Researcher: The target is arsenate reductase, with this sequence: MTDNIRIFHNPRCSKSRQTLALIEESGVEPTVIKYLETPPTPEELRDLLTKLDMPARDLLRKGEDAYKENNLSDPQLSDDALIEAMVKFPKLIERPIVAKGDKAIIGRPPERVNTLL

The starting minibinder is: HEPIRLSRREQIIMKPILEFLERELKRYVDLLSLEDQRREQAYFREQIDRYPDAEDEWDEVDYVVDQGIKRKEREERRRRQ

The two are predicted to dock like this:
Amino acid sequence: MTDNIRIFHNPRCSKSRQTLALIEESGVEPTVIKYLETPPTPEELRDLLTKLDMPARDLLRKGEDAYKENNLSDPQLSDDALIEAMVKFPKLIERPIVAKGDKAIIGRPPERVNTLL
Amino acid sequence: HEPIRLSRREQIIMKPILEFLERELKRYVDLLSLEDQRREQAYFREQIDRYPDAEDEWDEVDYVVDQGIKRKEREERRRRQ
Repeated sequence: MTDNIRIFHNPRCSKSRQTLALIEESGVEPTVIKYLETPPTPEELRDLLTKLDMPARDLLRKGEDAYKENNLSDPQLSDDALIEAMVKFPKLIERPIVAKGDKAIIGRPPERVNTLL
Repeated sequence: HEPIRLSRREQIIMKPILEFLERELKRYVDLLSLEDQRREQAYFREQIDRYPDAEDEWDEVDYVVDQGIKRKEREERRRRQ
């Protein structure tokens, strides 16, 4: 295995499990990061957002209680404020994120991971 | 059928009922062949896409069947040793 694939994985999420299965079926052994247990740092999230080519707001799960309770819909909130919220409440992070080198995807649908394989 | 789109407060009130339903689902899943378990999982995954506001609830249903599939796959591997 020459290239390291990282998956930010939630075992309770069907799309996260489907994405992991596709990686494993391709013959790749990814690094599995259970981000709900070991949340990414703000620096890691900024790096992932750069690789995903998206603003922080696009990574948020808007159906979470923390989203509503912390008024994260406020458009005046900075990317840094949203990143800090995701570190504090990692259930806010859309999943799974799969990163390889300078690229990342969100496995929704799970088959998007094939672009990294 | 009633949509699984309960508020957080309603989910807390419904927790014992949901736990019972999960146990009964596990029993149902365990009665199925591996082929039928895979067919049921495909259906549940289709519901996840169809009802995004209830994704977390369907994720729990999918998780129960996924664990059942994994149990039968382990049994199949043991029989081949």

How does it sit?

Modeller: The structures here, and every effect on binding, are computational predictions rather than measurements. The binder's second and third helices face a largely positive patch on the target. From helix 2, R45 hydrogen-bonds to target S14 and rests against Q18, close to the like-charged R17, while D49 pairs with target K15.

Helix 3 supplies a row of acids. E55 forms salt bridges with target R95 and R108, D56 with R61 and R95, E60 with R12, and D62 and D66 with R17. D62 also hydrogen-bonds to target S14. Binder D59 lies against target C13, hydrogen-bonds to the S14 backbone and pairs with R95. Binder Y63 rests on target R12 and R17.

Researcher: Where does I48M land relative to the starting design?

Modeller: Below it, by prediction. In helix 2, I48 only grazes target S14 and K15. Methionine settles against S14, but binder D56 loses its salt bridge to target R95. The longer side chain may gain its contact at the expense of the fit nearby.

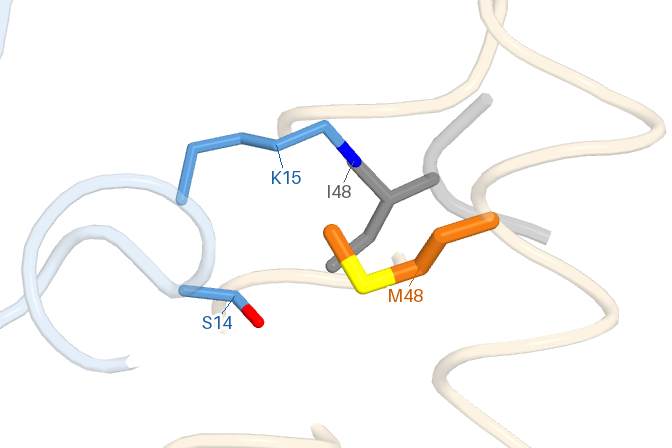
I48M beside target S14 and K15, with the old side chain gray, the new one orange and target residues blue. The close-ups each come from a single predicted structure, whose polar contacts are dashed; some don't hold up in repeat predictions, and the text doesn't count them.

Researcher: Does I48W hold the target more firmly than the starting design?

Modeller: No, much less firmly in the model. Tryptophan finds no lasting contact, and the bonds from binder R45 to target S14 and binder D56 to target R95 disappear. Together with methionine, this suggests that extra bulk at 48 disturbs how the helices sit.

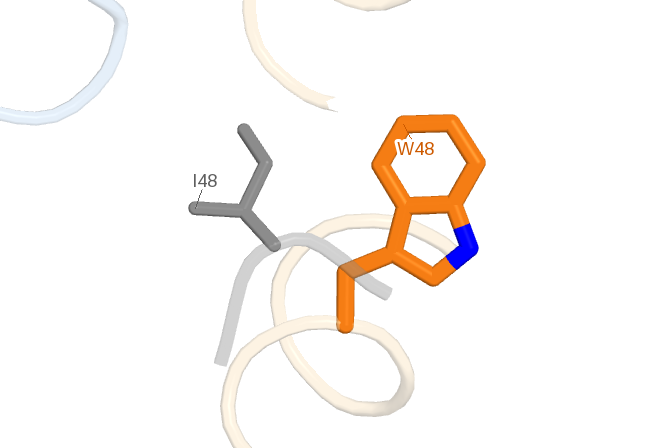
I48W, with the old binder laid onto the new pose and no target residue near enough to draw.

Researcher: What happens to binding with R8K+I13T+D59N+R80A?

Modeller: It likely goes up, and this design becomes the current lead. Only position 59 touches the target. Asparagine keeps the contact with target C13 and the hydrogen bond to the S14 backbone, but gives up the salt bridge to R95. A neutral amide may be cheaper to bury there than a carboxylate, although no substitution is isolated, so the credit belongs to the group.

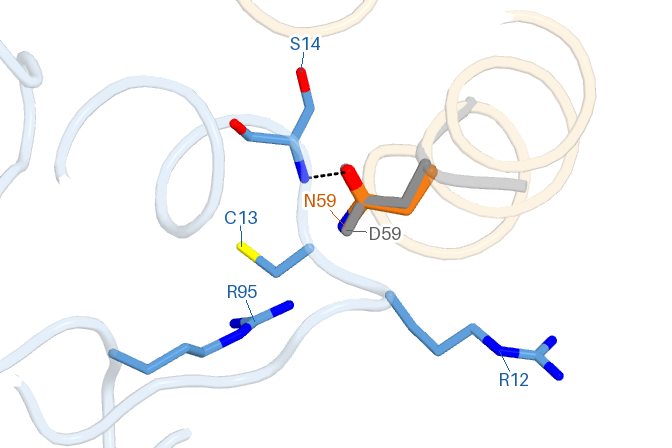
D59N with target R12, C13, S14 and R95.

Researcher: Is R45Q on that lead a gain, a loss or neutral?

Modeller: Neutral, as predicted, so the lead stands. Glutamine still rests on target Q18 but drops the hydrogen bond to S14, and binder D62 no longer packs against S14. Removing a positive charge near target R17 may offset those losses.

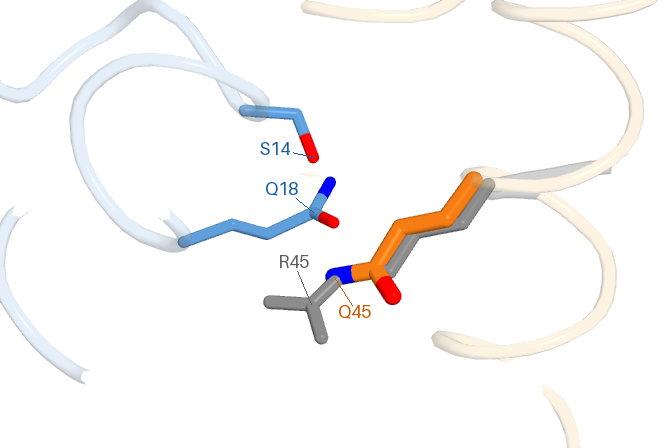
R45Q with target S14 and Q18.

Researcher: Would you call Y63A a gain or a loss?

Modeller: A large predicted loss. In the current lead, this helix 3 tyrosine lies against target P11 and R12, whereas alanine only brushes R17. An aromatic ring offers a broad surface to proline and to arginine's long side chain, which a methyl group probably cannot replace.

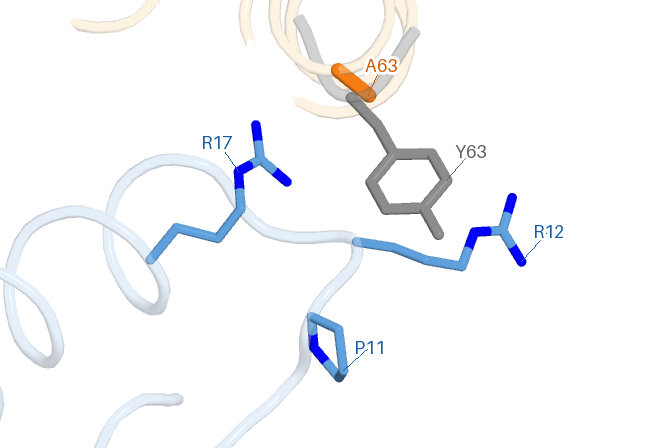
Y63A with target P11, R12 and R17.

Researcher: Where does D62E land against the current lead?

Modeller: Above it in the predictions, so it becomes the lead. Like aspartate, glutamate packs against target S14, hydrogen-bonds to it and pairs with R17. Binder Y63 actually loses its contact with target P11. The extra methylene might let the acid reach its partners more comfortably, but the contacts alone don't explain the gain.

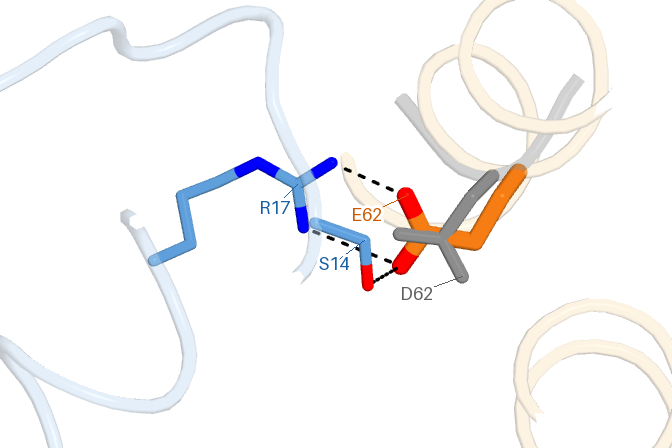
D62E with target S14 and R17.

Researcher: Does R45Y+E55N+Y63M+D66N bind more firmly than the current lead?

Modeller: No, far less firmly by prediction, and no reliable pose emerges. The design neutralizes the acids facing target R95, R108 and R17, removes the ring against R12, and replaces the arginine bonded to S14. Lost charge pairing is a plausible cause, but the effects can't be separated.

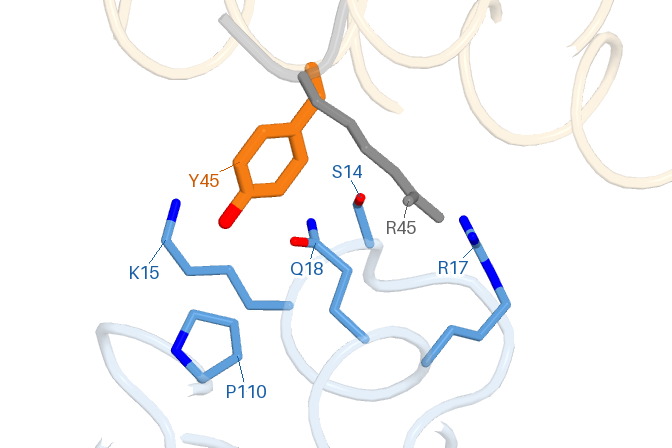
R45Y near target S14, K15, R17 and Q18, with the variant laid onto the earlier design's pose.

Researcher: What happens to binding with E62K?

Modeller: It likely falls sharply, and the binder has no dependable placement. Lysine puts a positive charge where glutamate pairs with target R17 and bonds to S14. Attraction presumably turns into repulsion, and this substitution alone is enough for the drop.

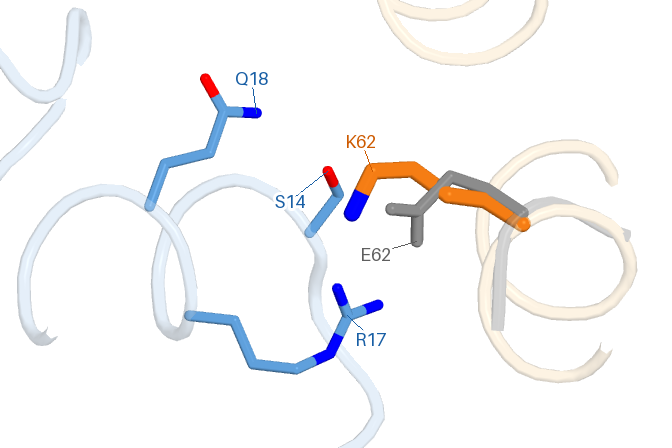
E62K near target S14, R17 and Q18, with the variant laid onto the earlier design's pose.

Researcher: How would you label E40I+R45N+E62D+A80R?

Modeller: Neutral in the model, so it isn't carried forward. Positions 40 and 80 make no steady target contact. N45 keeps the hydrogen bond to target S14 but leaves Q18, and D62 retains only the R17 salt bridge. Binder E60, unpaired in the current lead, regains target R12. That pairing and reduced repulsion at 45 may compensate for the shorter acid.

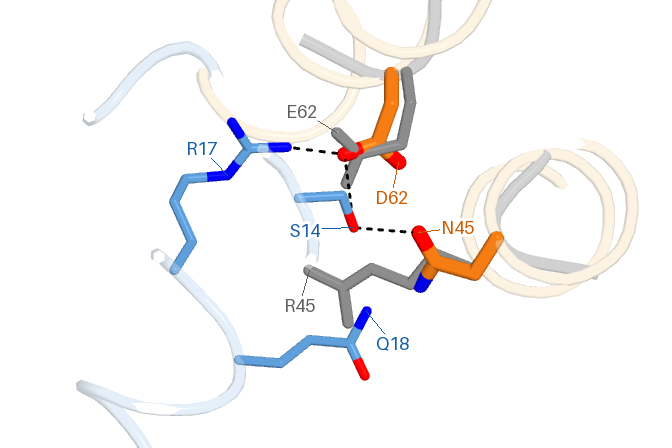
R45N and E62D with target S14, R17 and Q18.

Researcher: Is R45H+D49S+E55A+D66L a gain or a loss?

Modeller: Seemingly a heavy loss, with no trustworthy predicted pose. Besides changing the S14 partner at 45, it strips away the acids that meet target K15, R95, R108 and R17. Serine, alanine and leucine cannot balance those charges, which probably matters, though no single substitution can be blamed.

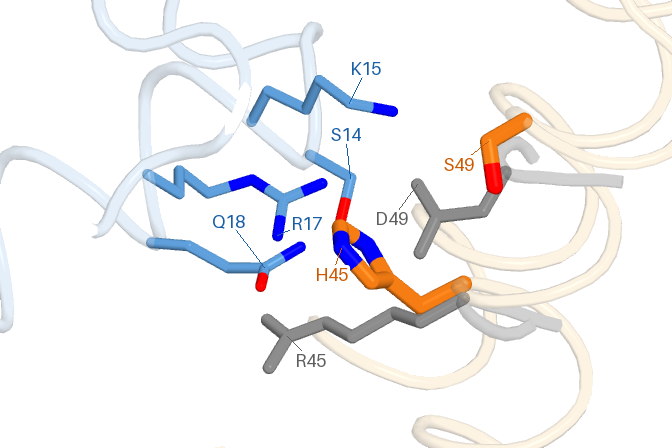
R45H and D49S near target S14, K15, R17 and Q18, with the variant laid onto the earlier design's pose.

Researcher: Where does R45E+N59T+E62Y+K70Y land?

Modeller: Far below the current lead, by prediction, with its placement uncertain. Binder R45, N59 and E62 all hydrogen-bond to target S14 in the lead, and all are replaced, along with K70, which only skims R17. Tyrosine at 62 also removes an acid from R17. Disruption around S14 and R17 is a reasonable guess.

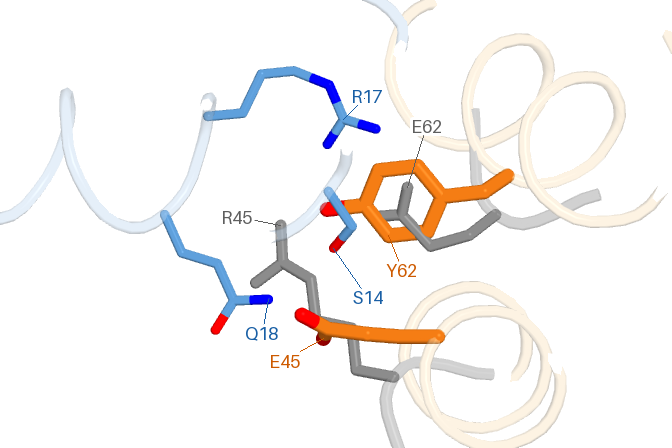
R45E and E62Y near target S14, R17 and Q18, with the variant laid onto the earlier design's pose.

Researcher: Does I48Q+D56H+N59I+Y63E tighten the hold?

Modeller: No, the predicted hold is much weaker, and the model can't settle on a pose. Histidine replaces the acid between target R61 and R95, isoleucine's side chain cannot hydrogen-bond to the S14 backbone, and glutamate removes the ring against R12. Any of these, or the change at 48, could contribute.

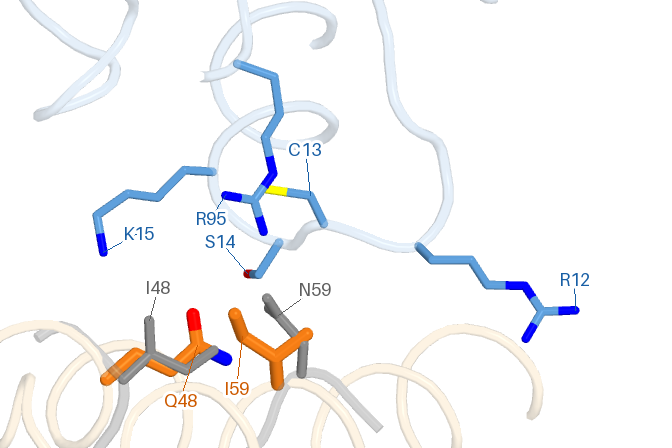
N59I and I48Q near target R12, C13, S14, K15 and R95, with the variant laid onto the earlier design's pose.

Researcher: What happens with I48M+E62R+Y63F+D66F?

Modeller: Binding likely drops steeply, with no convincing pose. Target R17 loses its acidic partners at 62 and 66 and is offered an arginine, echoing E62K. I48M is also unfavorable by itself in the starting design, so this says little about phenylalanine at 63.

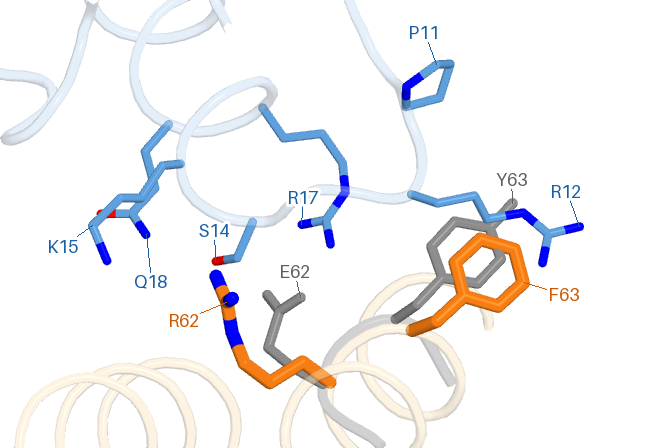
Y63F and E62R near target P11, R12, S14, K15, R17 and Q18, with the variant laid onto the earlier design's pose.

Researcher: Gain, loss or neutral for D49Y+Y63F+D66G+K70S?

Modeller: A large computed loss, again without a reliable pose. The acids pairing with target K15 and R17 at 49 and 66 are gone, and glycine may loosen helix 3. The lost hydroxyl at 63 and the shorter side chain at 70 can't be judged separately.

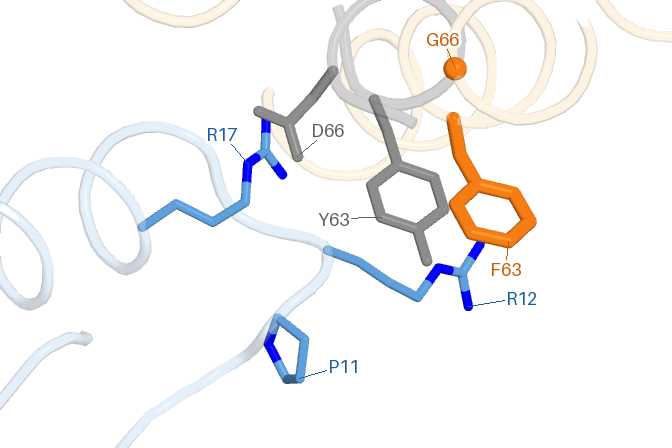
Y63F and D66G with target P11, R12 and R17.

Researcher: Would you count I12T as a gain or a loss?

Modeller: Seemingly neither; the prediction is a wash. Binder position 12 is in helix 1, where neither isoleucine nor the more polar threonine makes steady contact with the target.

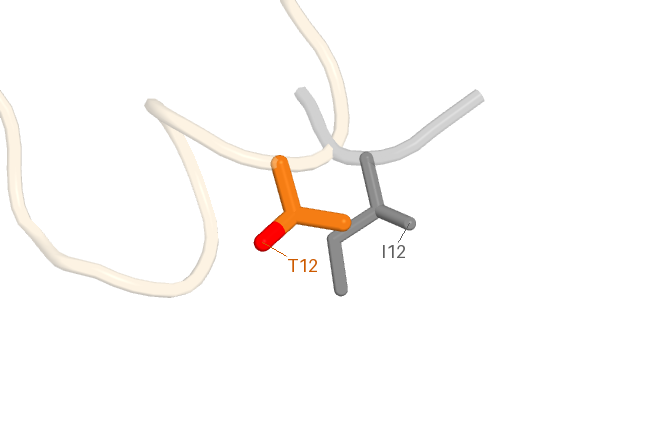
I12T, with no target residue near enough to draw.

Researcher: Where does R5H land against the current lead?

Modeller: On par in the model. This loop position near the binder's N-terminus has no lasting target contact with either side chain, so its charge appears to matter little.

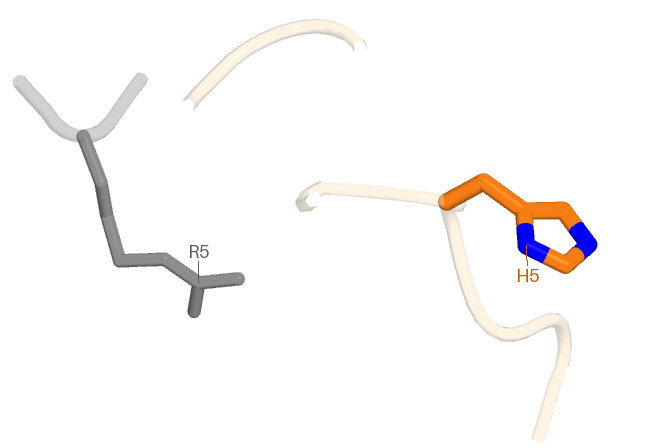
R5H, with the old binder laid onto the new pose and no target residue near enough to draw.

Researcher: Does Q67R bind more firmly?

Modeller: No, about as firmly by prediction, and the lead is unchanged. Position 67 neighbors binder D66 on helix 3, yet neither glutamine nor arginine steadily engages the target. Unlike at 62, a positive charge seems tolerated here, probably because it stays clear of the target's arginines.

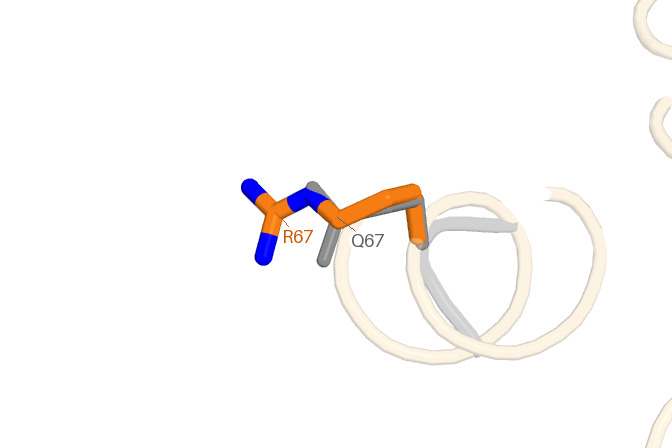
Q67R, with no target residue near enough to draw.

Researcher: What happens to binding with E55D+D56E+N59G+Y63L?

Modeller: It likely goes down a long way. The shorter D55 keeps target R108 but loses R95, while E56 keeps its salt bridges and packs against R61. G59 gives up target C13 and the S14 backbone bond, merely grazing R12 and R17. L63 rests on those arginines, and binder E60 regains R12, but binder R45 loses its hydrogen bond to S14 and E62 its packing there. Plenty of charge pairing survives, which suggests that the fit around C13 and S14 matters too, though the substitutions aren't isolated.

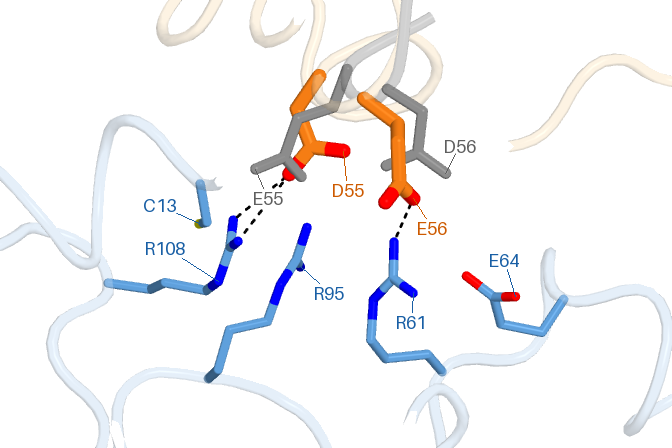
D56E and E55D with target C13, R61, E64, R95 and R108.

Researcher: Which design is best overall?

Modeller: The one carrying R8K+I13T+D59N+D62E+R80A. It has a confidently modelled interface and is predicted to bind far better than the start. Its sequence is: HEPIRLSKREQITMKPILEFLERELKRYVDLLSLEDQRREQAYFREQIDRYPDAEDEWNEVEYVVDQGIKRKEREERRRAQ

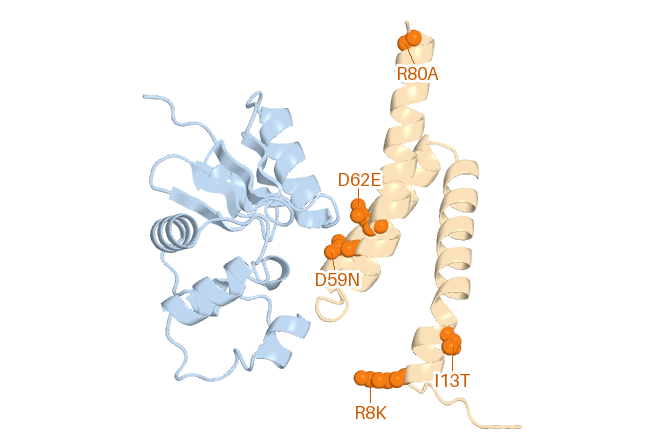
The final complex, with the target pale blue, the binder pale orange and side chains that differ from the start as orange spheres.

Researcher: What does this target want from a binder?

Modeller: The predictions favor an acidic face fitted closely around target C13 and S14. The clearest preferences are an acid at binder position 62, preferably glutamate, to meet S14 and R17, and a large side chain at 63, with tyrosine against R12 in the best design.

They also favor keeping N59 against C13 and the S14 backbone, D49 for K15, E55 and D56 for R61, R95 and R108, and D66 for R17, although that evidence comes from combined substitutions. Position 45 tolerates glutamine as well as arginine, and the changes at 5, 12 and 67 make little difference.

The things to avoid, by these predictions, are a positive charge at 62, trimming 63 to alanine, methionine or tryptophan in place of I48, and removing several interface acids at once.